Designing a nanobody against the exodeoxyribonuclease 7 small subunit

The surface this nanobody covers is a patch of helices, mixing acidic and hydrophobic side chains, together with the flexible stretch near the target's N-terminus. The target is the small subunit of exodeoxyribonuclease 7 from Cyanophyceae.

Target sequence: MTKNDVKKNLEDLSFEEQLQRLEEIVEILDDGEAPLDEMLALYEEGMKRSHHCREYLEKAEQKVTLIQNNI

Starting nanobody: EVQLVESGGGLVQPGGSLRLSCAASGRHAGPALMAWFRQAPGQEREFVAGINILFGSTLYADSVRGRFTNSRDNSKNTLYLQMNSLRAEDTAVYYCAATLVAYDVNSFRPSYFYYWGQGTLVTVSS

The two are predicted to dock like this:
């Protein structure tokens, strides 16, 4: 299979989009009706979304702290 | 849990056009990836076209690029495949496929998809 398509990366989603996707994943996992292999893949995706959201918030906290401390 | 129903297959002459539809239903807001695969007799399923719902991006197999167009109606949870300039080698059963998992991928492999429709036959013959 030959591919010419531009690479797309979930890391390129905005914080709001990442959070919304995480919430969707949690809803699906809570429902529990997907096949086991799909549920495991969704759990793995959710961990990635959670990690990116956490990193974003940590960077935002660092910026706020820097502003407050900047003389 | 996701149910897929394809429609729009039929008999068409070479150079003709068809539009396939795939209606998705289920308890969730919809799949993260949807794709069309096709299978001719005696062959394995072949990727045709796919869409990543989160990015709104589409991928096409080289054999159909420029002739087929994938599109989606967000309000109806329906995937469309507009097939133009049809050729005899496009004859196959066309399957709609979906998954709830958002893969970061440059290709759409059958193993990524957990939900499959029953298929709709497309025959291109003079």
């Amino acid at each position: 299979m030959t591919k010419n398509d531009v690479k797309k990366n979930l890391e390129d989603l905005s914080f709001e989009e990442q959070l919304q996707r995480l919430e969707e994943i949690v809803e699906i996992l809570d429902d529990g009706e997907a096949p086991l292999d799909e549920m495991l893949a969704l759990y793995e995706e959710g961990m990635k979304r959670s990690h990116h959201c956490r990193e974003y918030l940590e960077k935002a906290e660092q910026k706020v702290t820097l502003i407050q401390n900047n003389i | 849990e996701v149910q897929l129903v394809e429609s729009g297959g039929g008999l068409v002459q070479p150079g003709g056009s068809l539009r396939l539809s795939c209606a998705a239903s289920g308890r969730h807001a919809g799949p993260a990836l949807m794709a069309w695969f096709r299978q001719a007799p005696g062959q394995e399923r072949e990727f045709v076209a796919g869409i990543n719902i989160l990015f709104g991006s589409t991928l096409y197999a080289d054999s159909v690029r420029g002739r087929f167009t994938n599109s989606r109606d967000n309000s109806k949870n329906t995937l469309y495949l507009q097939m133009n300039s049809l050729r005899a080698e496009d004859t196959a059963v066309y399957y709609c496929a979906a998954t709830l998992v958002a893969y970061d991928v440059n290709s759409f492999r059958p193993s990524y998809f957990y939900y499959w429709g029953q298929g709709t036959l497309v025959t291109v013959s003079s």

All structures and changes in binding here are computer predictions, with none measured in the lab. Numbering runs sequentially along each chain, without an antibody scheme. Every change is made to the binder, on the best design so far, called the incumbent.

In the binder's CDR3, Thr99 hydrogen-bonds to target Glu38, and Tyr114 rests against target Asp37 and Glu38. What does T99K+Y114R do?

Result: Computed binding goes down sharply, and the starting design remains the incumbent. No reliable pose emerges, so neither change can be singled out. Charge complementarity alone is apparently not enough at this acidic spot.

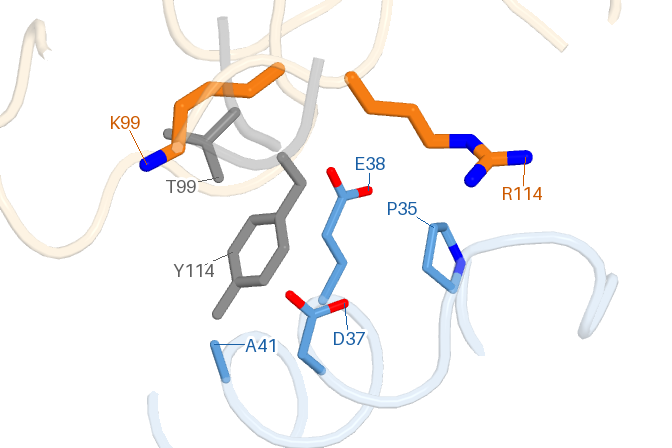
T99K+Y114R near target Pro35, Asp37, Glu38 and Ala41, with old side chains gray, new ones orange and target residues blue. The close-ups each come from a single predicted structure, whose polar contacts are dashed; some don't hold up in repeat predictions, and the text doesn't count them.

Binder Asn106, in CDR3, lies against target Lys7. How does N106E fare?

Result: Computed binding holds level, and the change is set aside. The glutamate finds no lasting partner, perhaps because a lysine on a flexible tail is hard to pin down.

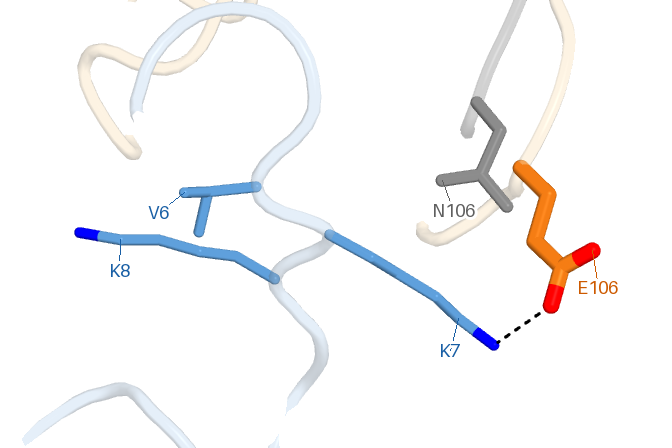
N106E beside target Val6, Lys7 and Lys8.

Binder Ile53, in CDR2, has no steady contact with the target. What follows from I53R?

Result: Computed binding goes up, and this design becomes the incumbent. The arginine forms a salt bridge with target Glu24, which seems to outweigh the nearby positive charge of target Arg21.

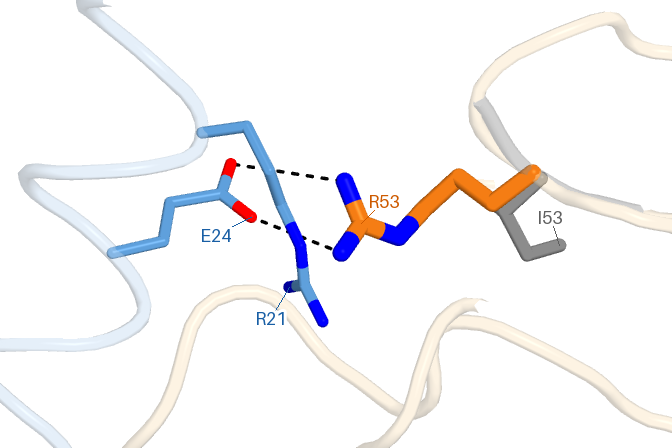
I53R with target Arg21 and Glu24.

Binder Val101, in CDR3, packs against target Ala41 and Leu42. What is the effect of V101Y?

Result: Computed binding goes down steeply, with no dependable pose, so valine stays. A tyrosine ring is probably too bulky for this hydrophobic spot on the helix.

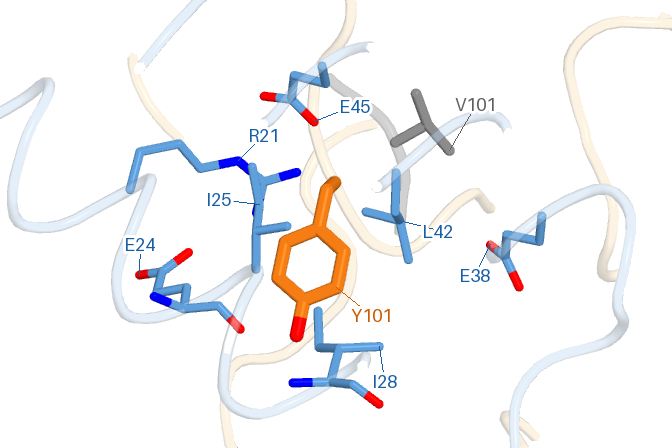
V101Y laid onto the incumbent's pose, among target Arg21, Glu24, Ile25, Ile28, Glu38, Leu42 and Glu45.

Binder His28, in CDR1, leans on target Ile28 and Asp31. What happens with H28G?

Result: Computed binding is essentially unchanged, and the incumbent stands. Glycine gives up both contacts, suggesting that they contribute little.

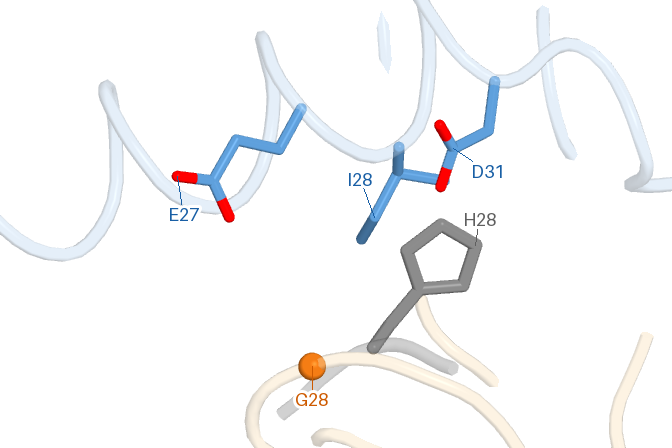
H28G near target Glu27, Ile28 and Asp31.

Next door, binder Ala29 sits against target Glu24. Where does A29S lead?

Result: There is no real shift in computed binding, and alanine is kept. Serine only grazes target Glu24, while binder Arg27 picks up a salt bridge to target Asp31. Either small residue appears acceptable.

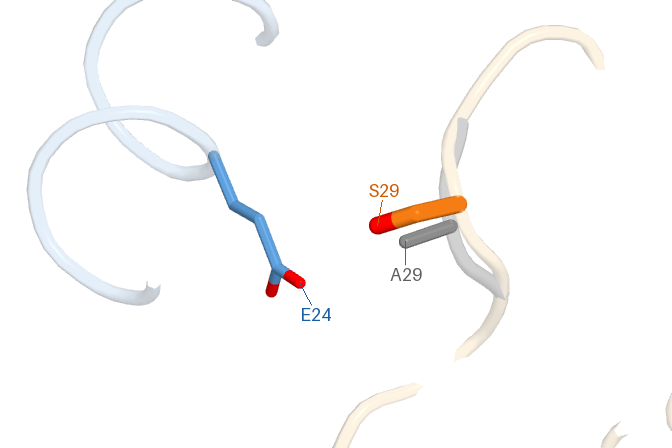
A29S beside target Glu24.

Binder His28 still touches target Ile28 and Asp31. How does H28R compare?

Result: Computed binding stays about the same, so the change is not adopted. The new arginine holds no target residue steadily, though binder Arg27 again pairs with target Asp31. The added charge probably just faces solvent.

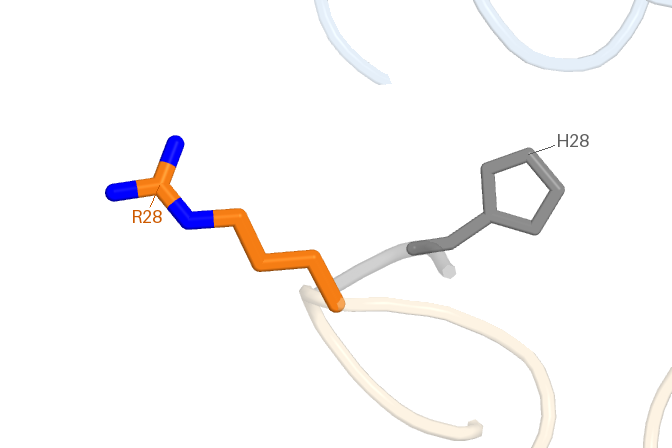
H28R with the earlier binder laid onto the new pose and no target residue near enough to draw.

In CDR3, binder Tyr112 has no steady target contact, while binder Tyr115 packs against target Pro35 and Glu38 and hydrogen-bonds to the latter. What comes of Y112D+Y115H?

Result: Computed binding goes up, and both changes enter the incumbent. Binder His115 reproduces the tyrosine's contacts, and Asp112 has no steady partner. The contacts do not explain the gain, and neither change can claim it alone.

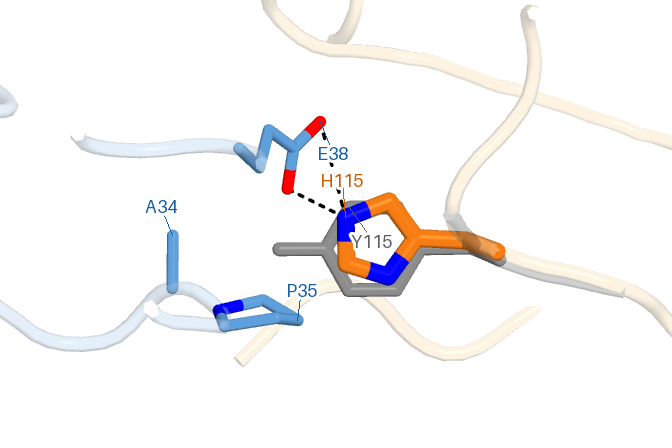
Y115H with target Ala34, Pro35 and Glu38.

Binder Tyr114 lies across target Asp37 and Glu38. What does Y114K do on its own?

Result: Computed binding goes down a long way, and tyrosine is retained. Lysine touches both residues and even adds a salt bridge to target Asp37. The broad ring likely supplies packing or loop support that a flexible, charged chain cannot.

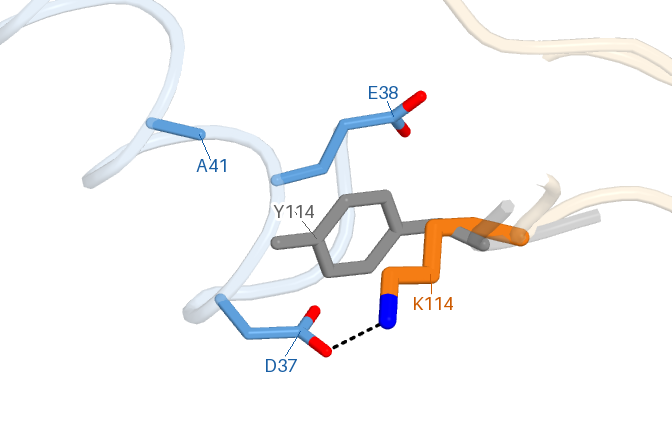
Y114K against target Asp37, Glu38 and Ala41.

Binder Ala32, in CDR1, only brushes target Arg21. What about A32L?

Result: Computed binding goes down, so the change is dropped. Leucine gets no better hold on target Arg21, though binder Ala102 gains packing against target Glu45. The contacts leave the loss unexplained; the extra bulk may disturb the binder's own loops.

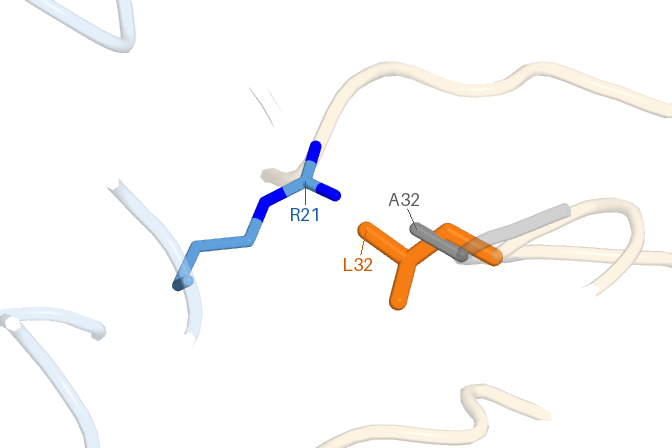
A32L near target Arg21.

Binder Thr99 hydrogen-bonds to target Glu38, and binder Asp104, also in CDR3, packs against target Leu10 and hydrogen-bonds to its backbone. How does T99Y+D104L turn out?

Result: The incumbent stays, as computed binding goes down heavily. Binder Tyr99 touches target Glu38 without the hydrogen bond, and Leu104 just grazes target Asp5. The pose moves, pulling binder Phe55 off target Lys8 and Leu10, and binder Leu100 off target Ile28. Losing both polar anchors is a plausible cause, though their shares cannot be separated.

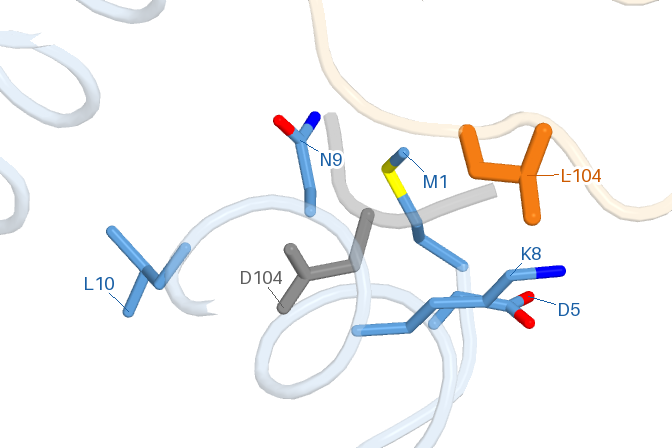
D104L with target Met1, Asp5, Lys8, Asn9 and Leu10.

Binder Phe55, in CDR2, covers target Lys8, Asn9, Leu10 and Leu13. What does F55T bring?

Result: Computed binding goes up, making this the new incumbent. Threonine still packs against target Lys8 and Leu10 and adds a hydrogen bond to the Lys8 backbone. Binder Ser57 also bonds to that backbone, binder Thr58 pairs backbone to backbone with target Val6, and binder Leu54 reaches target Leu10. A smaller, polar side chain seems to let the target's tail settle along CDR2.

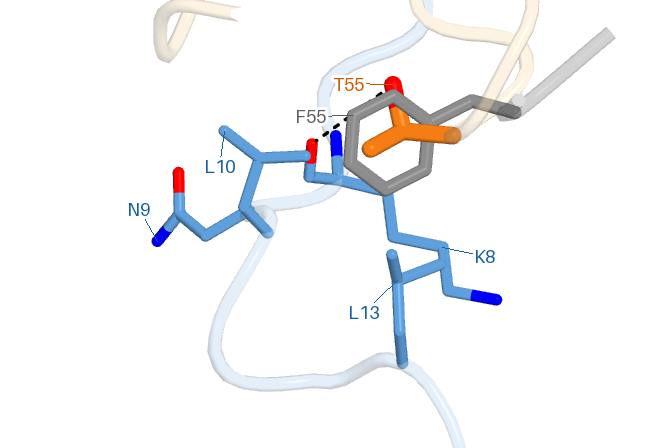
F55T beside target Lys8, Asn9, Leu10 and Leu13.

Binder Ala32 remains at the edge of contact with target Arg21. How does A32E perform?

Result: Computed binding goes down, and alanine stays. Glutamate forms a salt bridge with target Arg21 but also approaches the like-charged target Glu24, and binder Ala29 loses its contact there. Repulsion may contribute, but since leucine also loses ground, size is the simpler shared explanation.

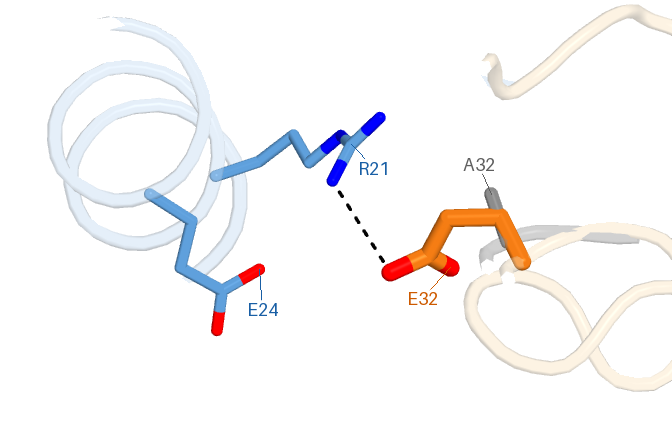
A32E with target Arg21 and Glu24.

Binder Thr99 still hydrogen-bonds to target Glu38. What happens with T99H alone?

Result: Threonine is kept, because computed binding goes down. Histidine preserves the hydrogen bond and adds packing, yet binder Thr55 and Thr58 lose their bonds to the target's tail, and binder Arg27 loses a salt bridge to target Glu33. A larger residue here may nudge the whole binder, which would also fit the lysine and tyrosine designs.

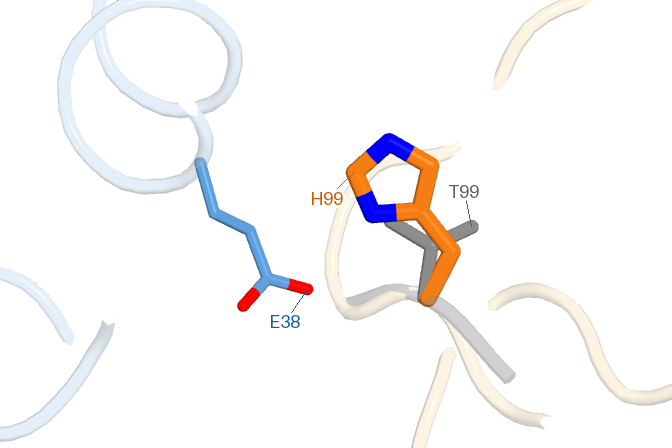
T99H next to target Glu38.

In the present incumbent, binder His28 touches only target Ile28. What is the effect of H28F?

Result: Computed binding barely moves, and histidine remains. Phenylalanine spreads over target Glu27, Ile28 and Asp31, while binder Arg27 and Ala29 lose contacts with target Glu33 and Glu24, respectively. With glycine and arginine equally neutral, this position looks peripheral.

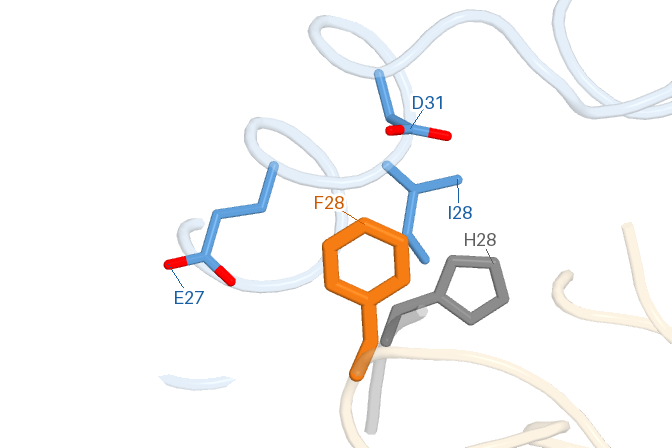
H28F against target Glu27, Ile28 and Asp31.

Binder Thr55 packs against target Lys8 and Leu10 and bonds to the Lys8 backbone; binder Asp104 packs against target Asn9 and Leu10 and bonds to the Leu10 backbone. What does T55Y+D104A do?

Result: Computed binding goes down, and neither change is kept. In a shifted pose, binder Tyr55 meets target Asp12 and Leu13 and hydrogen-bonds to target Arg49, binder Tyr103 meets target Glu45 and Lys48, and binder Ala104 has no steady partner. Binder Ser57 and Thr58 release the tail. That lost grip probably outweighs the new contacts, though either change could be responsible.

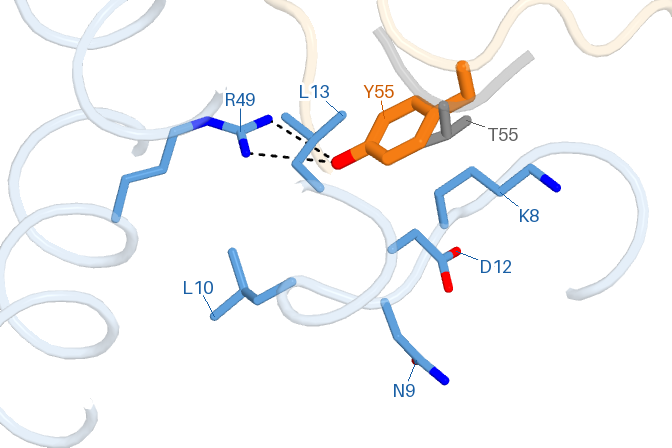
T55Y among target Lys8, Asn9, Leu10, Asp12, Leu13 and Arg49.

The best design overall carries I53R+F55T+Y112D+Y115H. Its computed binding is far above that of the start, and its interface is predicted with confidence.

Final nanobody: EVQLVESGGGLVQPGGSLRLSCAASGRHAGPALMAWFRQAPGQEREFVAGINRLTGSTLYADSVRGRFTNSRDNSKNTLYLQMNSLRAEDTAVYYCAATLVAYDVNSFRPSDFYHWGQGTLVTVSS

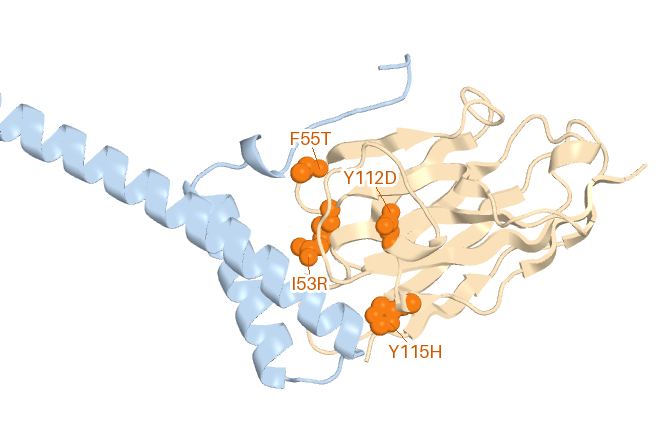
The final complex, with the target pale blue, the binder pale orange and side chains that differ from the start as orange spheres.

On the target's helices, the predictions favor a close-fitting CDR3. Binder Thr99, the Leu100 backbone and His115 hydrogen-bond to target Glu38, while binder Leu100 and Val101 cover the hydrophobic patch of target Ile28, Ala41 and Leu42. Position 99 does best small and polar, 101 compact and hydrophobic, and 114 with its aromatic ring. In CDR2, arginine at 53 supplies a positive partner for target Glu24.

Along the target's tail, the predictions favor backbone hydrogen bonds, from a small polar residue at binder position 55 and from binder Ser57 and Thr58. Binder Asp104, which bonds to target Leu10, looks worth keeping, though it is only ever replaced alongside another change. Binder positions 28, 29 and 106 tolerate the substitutions tried.

The predictions disfavor added bulk at binder positions 32, 99 and 101, and trading the ring at 114 for a positive charge. A new salt bridge to this target is no guarantee of better computed binding if it disturbs the fit.